Scientist: The target is a zinc-binding PAAR domain protein involved in type VI secretion: MTGRLIVVGDLHSHGGTMEHGCAHARIDGLAIVRLGDEAACPQHGKTRVATASSGIRYHGAVAACDGDELECGAVLMARQHRVTRI

The starting binder is a nanobody, numbered sequentially along its chain: QVQLVESGGGLVQAGGSLRLSCAVSGRTFDIAYLGWFRQAPGKEREFVAGIVTENDKTYVADSAKGRFTISRDNAKNSVYLQMDSLKPEDTALYYCAALEVRYYSSTGSVDSKNYWGQGTQVTVSS

Co-folded model of the target and the binder:
């Protein structure tokens, strides 16, 4: 594993966010995204995590890292999460 | 909320170059990704290039790699697409796009929204 894990709210290179993850595995309150989790792509519509390189399983599926890909070819990007002020 | 205004399109011969610009204005604090998409008549909109606002990392579609370069200027709130070695198949309406991401710490939830400009036409003649 060479990168940070992907969580709900992380970006992908086709201009969307990861909206689905493992309900039972969280980092800082955000669900971990794993192989096969669904995402929405502005270009391709419904797509899924196609690669997961972390080597770490959460409830039966391997977690995705920065640089892993969706089926549509988008590249997953781990980023720092900033709190939006009210 | 967020307004995107493209410019720089036009008619160019194959092998030529164009530089597209996109002025980004409005409530831009939560914009996490800026990019260019294109749509030719009768085809679906396709991703061309994007840039992450946090660290300026860029992504370019395979069809444009080695020919197109995305960049931005923070001081001018602008994003650019340098298009070199243009081909007739690059003919399309080119859209600037922004991805807004809001993170709600109390629930750990995330909300996101895409914004689109009206587009600028690029026509490449053979």
């Amino acid at each position: 594993m060479t990168g940070r894990l992907i969580v709900v709210g992380d970006l992908h290179s086709h201009g969307g966010t990861m909206e689905h993850g493992c309900a039972h595995a969280r980092i800082d309150g955000l669900a971990i995204v794993r192989l096969g989790d669904e995402a929405a792509c502005p270009q391709h519509g419904k797509t899924r995590v196609a690669t997961a390189s972390s080597g770490i399983r959460y409830h039966g599926a391997v977690a995705a890292c920065d640089g892993d890909e969706l089926e549509c070819g988008a590249v997953l990007m781990a980023r720092q999460h900033r709190v939006t002020r009210i | 909320q967020v307004q995107l205004v493209e410019s720089g399109g036009g008619l160019v011969q194959a092998g030529g170059s164009l530089r597209l610009s996109c002025a980004v204005s409005g409530r831009t604090f939560d914009i996490a990704y800026l990019g260019w998409f294109r749509q030719a008549p009768g085809k679906e909109r396709e991703f061309v290039a994007g840039i992450v606002t946090e660290n300026d990392k860029t992504y370019v579609a395979d069809s444009a790699k080695g020919r197109f370069t995305i960049s931005r200027d923070n001081a001018k709130n602008s994003v650019y697409l340098q298009m070199d070695s243009l081909k007739p198949e690059d003919t399309a309406l080119y859209y600037c796009a922004a991805l807004e991401v809001r993170y709600y710490s109390s629930t750990g939830s995330v909300d996101s929204k895409n914004y689109w400009g009206q587009g600028t036409q690029v026509t490449v003649s053979s």

Where do they meet?

Colleague: The binder's Y33, Y59 and L99 cover strands and a loop around the target's S13, G15 and M77. Its framework meets target P42 and Q43, and CDR3 reaches target T17, L30 and T84. These structures and outcomes are all predictions, with no measured affinities behind them. Each step mutates the best binder so far, the parent.

Scientist: Take R102P in CDR3, where the arginine only grazes target T84. Is it predicted to bind less well than the parent?

Colleague: Yes, predicted binding is far weaker, and the model cannot place the binder reliably. Proline may distort the loop beside binder Y103, which forms a backbone hydrogen bond with T84.

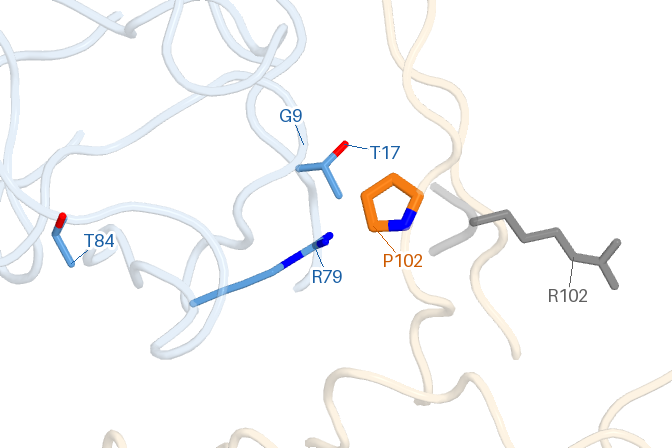
R102P near target G9, T17, R79 and T84, with the old side chain gray, the new one orange and target residues blue. These views use one predicted model apiece and draw its polar contacts as dashes; the text goes by what most predictions agree on, which may be fewer bonds.

Scientist: Consider Y33W/D111S/N114R. Y33 in CDR1 hydrogen-bonds to the target's S13 backbone and touches G15 and M77. In CDR3, D111 has no lasting contact and N114 bonds to the target's G15 backbone. How would this fare?

Colleague: Likely better, so it becomes the parent. W33 keeps the S13 bond and lies against target H14 and G15. R114 keeps its bond and reaches target P42, while S111 stays clear. The larger side chains may cover the surface better, but none can be credited alone.

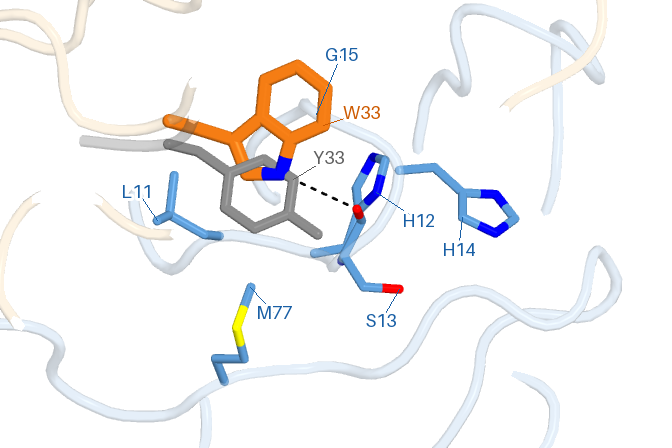
Y33W beside target L11, S13, H14 and G15.

Scientist: L99 in CDR3 rests on target G15 and G16. Is binding lost with L99F?

Colleague: Yes, predicted binding declines steeply. The ring adds target L11 and T17, but binder Y103 leaves target R82. Glycines expose bare backbone, where a rigid ring may fit poorly despite touching more.

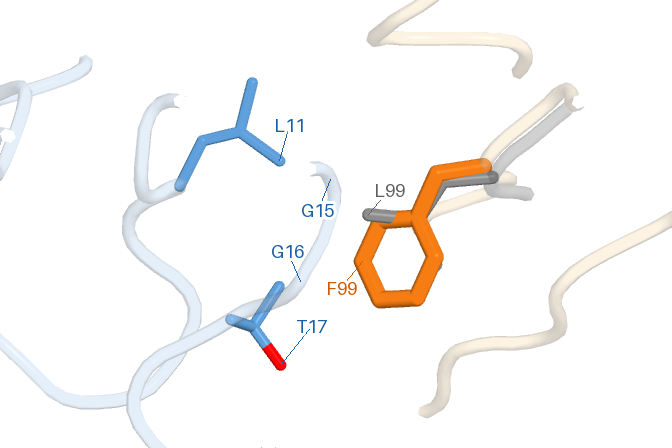
L99F over target L11, G15, G16 and T17.

Scientist: D30 in CDR1 touches target V83. Is D30N expected to bind less well?

Colleague: No, comparable binding is expected, and the parent stays. N30 just brushes target R85, and binder E54 gains a salt bridge to target R79. The charge at position 30 seems to matter little here.

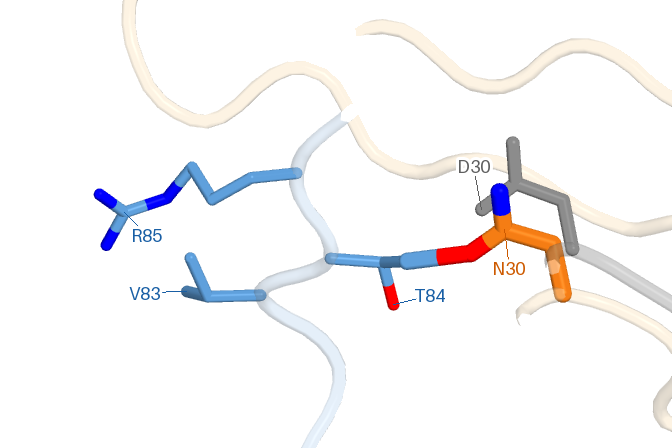
D30N near target V83, T84 and R85.

Scientist: L99Y/S109N changes the leucine on the target's glycines and a CDR3 serine that skims target L30. How would it compare?

Colleague: Likely far worse, with no dependable binding geometry. Another ring at 99 is suspect, though this step cannot separate the mutations.

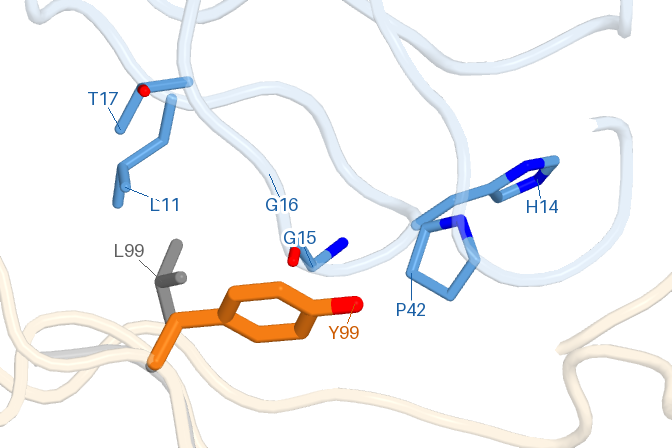
L99Y overlaid on the parent's pose, near target L11, G15, G16 and T17.

Scientist: L99M puts a flexible chain against those glycines. Is binding lost?

Colleague: Yes, it is predicted to decline, though less sharply. M99 touches target L11, G16 and T17 but leaves G15, and binder V52, V101 and Y103 lose contacts. Leucine's branched shape may help seat its neighbours.

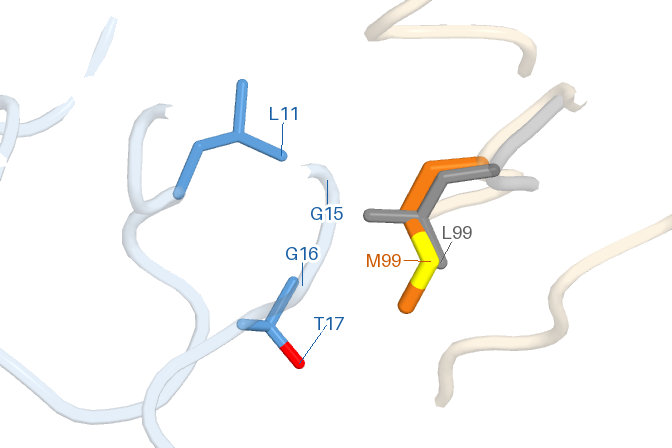
L99M beside target L11, G15, G16 and T17.

Scientist: F29 in CDR1 lies against target R85, and V101 in CDR3 against target T17. Is weaker binding predicted for F29D/V101Q?

Colleague: Yes, it is predicted to be much weaker. D29 makes no lasting contact, and Q101 trades T17 for a hydrogen bond to the target's G9 backbone. A polar group may be costly to bury there, but either mutation could be responsible.

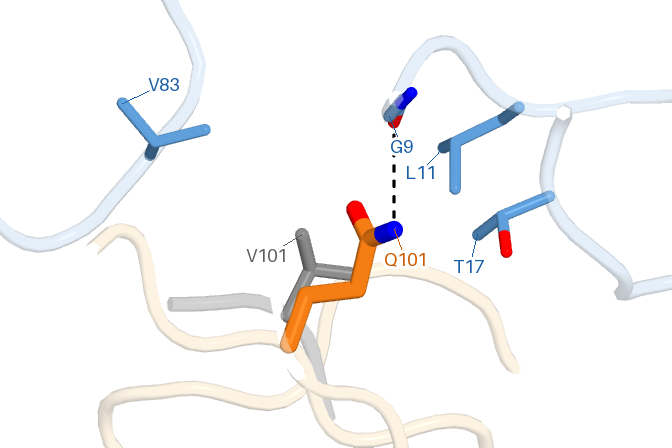
V101Q among target G9, L11, T17 and V83.

Scientist: Were the binder to carry L99Y alone, over target G15 and G16, how would it fare?

Colleague: Likely far worse, with its placement uncertain. Tyrosine therefore does the damage without S109N, plausibly through its bulk.

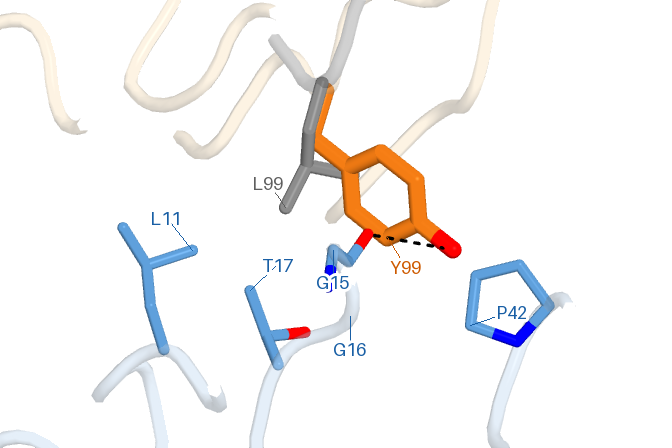
L99Y near target L11, G15, G16, T17 and P42.

Scientist: W33 bonds to the target's S13 backbone and covers H14 and G15, while S112 in CDR3 grazes target T17 and E19. Does W33Q/S112N cost binding?

Colleague: Yes, a large drop is predicted, and no reliable complex emerges. Losing the broad tryptophan ring is a plausible cause, but N112 may contribute.

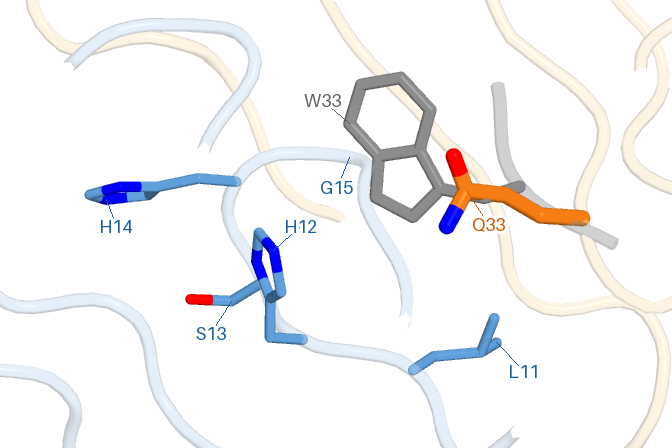
W33Q beside target L11, S13, H14 and G15.

Scientist: L99S puts a small polar residue on the target's glycines. Is weaker binding expected?

Colleague: Yes, far weaker binding is predicted. S99 hydrogen-bonds to the G15 backbone, but binder A32 and V52 lose target L11, and binder F47 loses target S13. That bond apparently cannot replace leucine's nonpolar filling.

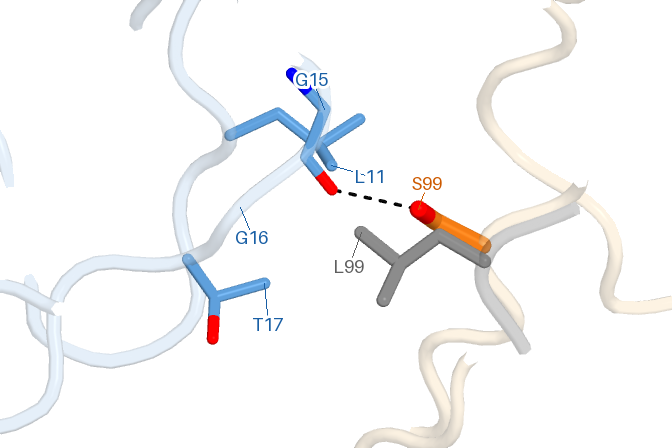
L99S facing target L11, G15, G16 and T17.

Scientist: How would L99F/Y103P fare? L99 sits on the glycines, and Y103, also in CDR3, lies against target L30 and R82.

Colleague: Likely far worse, and the model finds no convincing fit. L99F already fares badly alone. Proline also removes a ring and a backbone hydrogen-bond donor, but its share is unclear.

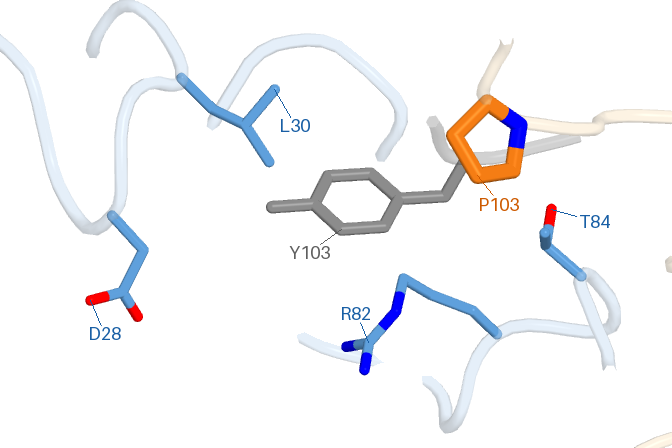
Y103P overlaid on the parent's pose, near target D28, L30, R82 and T84.

Scientist: Is binding lost with F29S, replacing the ring against target R85?

Colleague: No, a gain is predicted, and this becomes the parent. S29 has no lasting contact, but binder E54 now touches target R79 and bonds to the Q80 backbone, and binder Y103 bonds to R79. A smaller residue may let the loops settle closer. Losing the ring alone thus seems unlikely to explain F29D/V101Q.

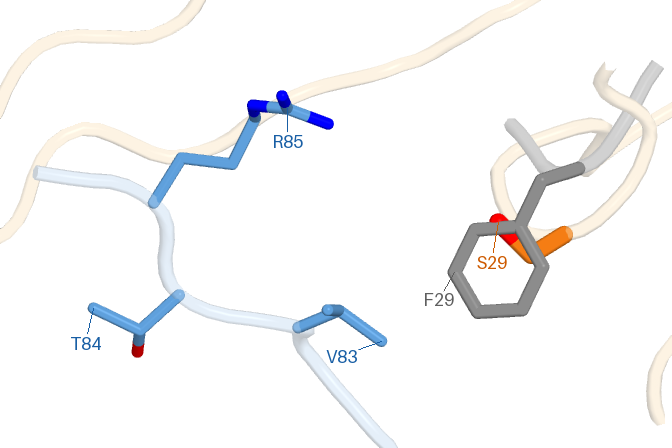
F29S near target V83, T84 and R85.

Scientist: V52 in CDR2 touches target L11 and M77. Would V52P be expected to bind less well?

Colleague: No, better binding is predicted, so it is carried forward. P52 keeps only M77 and binder L99 leaves target G15, while binder S112 gains a hydrogen bond to target E19. The contacts don't readily explain the gain; proline may steady CDR2.

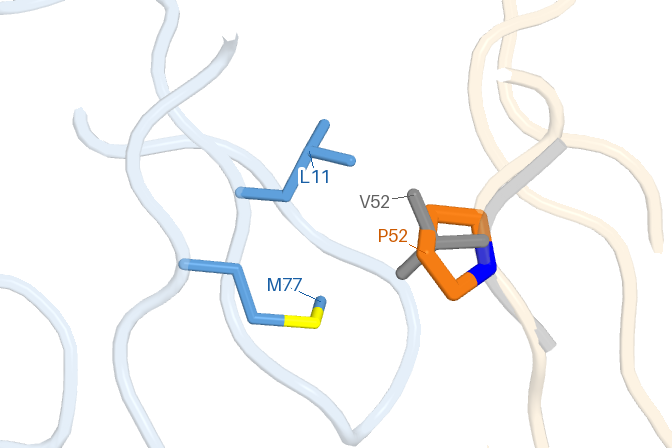
V52P beside target L11 and M77.

Scientist: P52 rests on target M77, and R114 bonds to the target's G15 backbone and touches P42. How would P52V/R114I compare?

Colleague: Likely far worse. V52 regains target L11, and I114 keeps P42 but cannot make the G15 bond. Binder E54 also loses its bond to target Q80. The reversal gives up the previous gain, and the missing G15 bond probably adds to the cost.

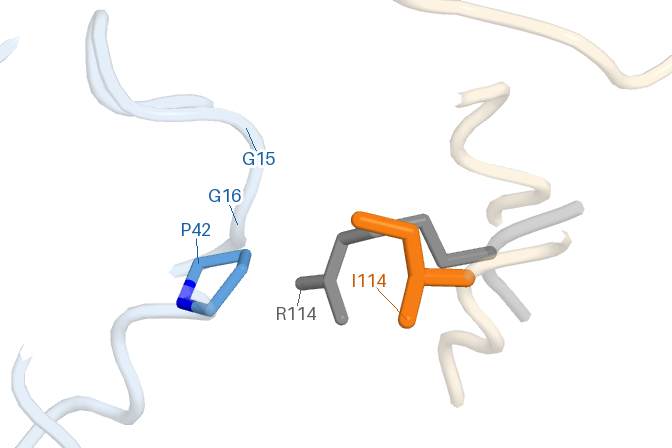
R114I near target G15, G16 and P42.

Scientist: Y59 in CDR2 spans target S13, V75 and M77. Is binding lost with Y59A?

Colleague: Yes, predicted binding falls sharply. Alanine hardly reaches S13, and binder W33, Y103 and S112 lose contacts too. The ring probably covers a largely nonpolar patch and helps position the binder.

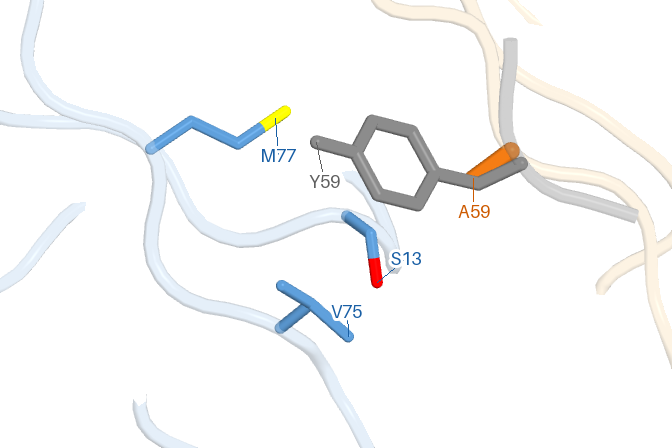
Y59A facing target S13, V75 and M77.

Scientist: K57 in CDR2 has no lasting contact, and S105 in CDR3 touches target T84. Is K57R/S105R predicted to bind less well?

Colleague: No, better binding is expected, making it the parent. R57 forms a salt bridge with target D66 and touches M77. R105 bonds to the backbones of target D28 and R82 and lies along L30. Binder W33 gives up target S13 and gains L11. Arginine's reach and hydrogen-bond donors may suit both sites, though their contributions are not separated.

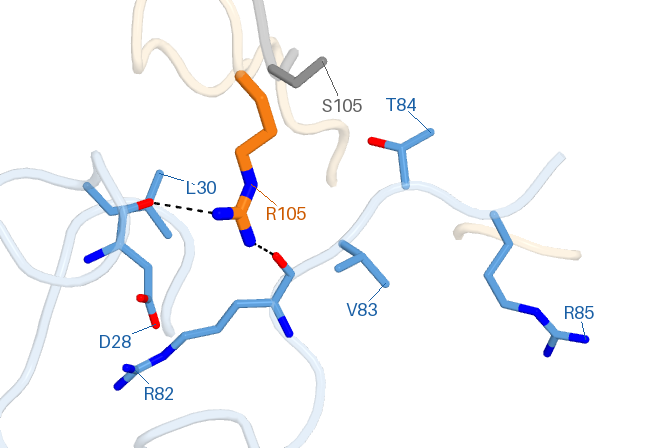
S105R among target D28, L30, R82 and T84.

Scientist: R57 pairs with target D66, Y59 covers target S13, V75 and M77, and L99 touches target G16. How would R57S/Y59K/L99M fare?

Colleague: Likely far worse, with no trustworthy placement. It removes the salt bridge and the ring, and repeats a mutation already unfavorable alone, so the blame cannot be apportioned.

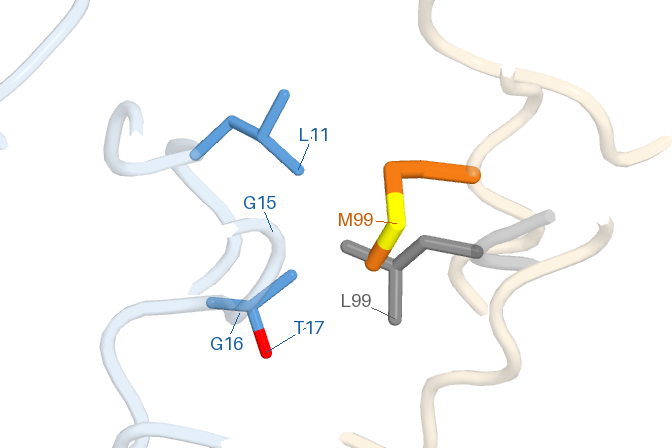
L99M near target L11, G15, G16 and T17.

Scientist: Which design comes out best overall?

Colleague: The one carrying F29S/Y33W/V52P/K57R/S105R/D111S/N114R, predicted to bind far better than the start, with a confidently modelled interface: QVQLVESGGGLVQAGGSLRLSCAVSGRTSDIAWLGWFRQAPGKEREFVAGIPTENDRTYVADSAKGRFTISRDNAKNSVYLQMDSLKPEDTALYYCAALEVRYYRSTGSVSSKRYWGQGTQVTVSS

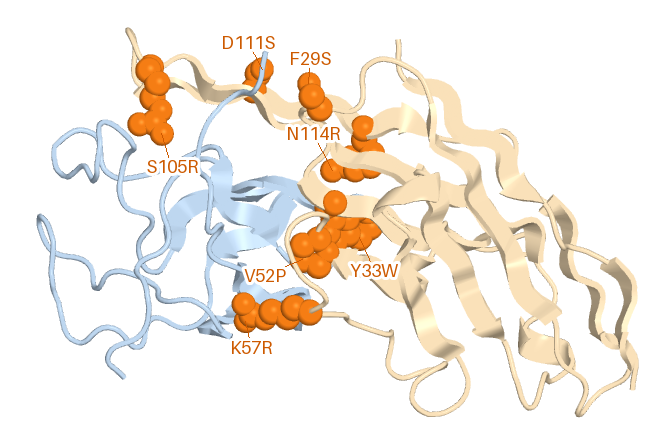
The final complex, with the target pale blue, the binder pale orange and side chains that differ from the start as orange spheres.

Scientist: So what does this target want from a binder?

Colleague: The predictions most clearly favor leucine at binder position 99, against target G16, and tyrosine at 59, over target S13, V75 and M77. They also favor a small serine at 29 and proline at 52, beside M77.

With less certainty, since these change only in combination, they favor tryptophan at 33 over target L11, H14 and G15, valine at 101 against T17, and tyrosine at 103 between L30 and R82. The same caution applies to the arginines: 57 reaching target D66, 105 reaching the D28 and R82 backbones, and 114 bonding to the G15 backbone.

They argue against rings, methionine or serine at 99, trimming Y59, and proline at 102. Extra contacts alone do not promise better predicted binding, especially when neighbouring residues lose theirs.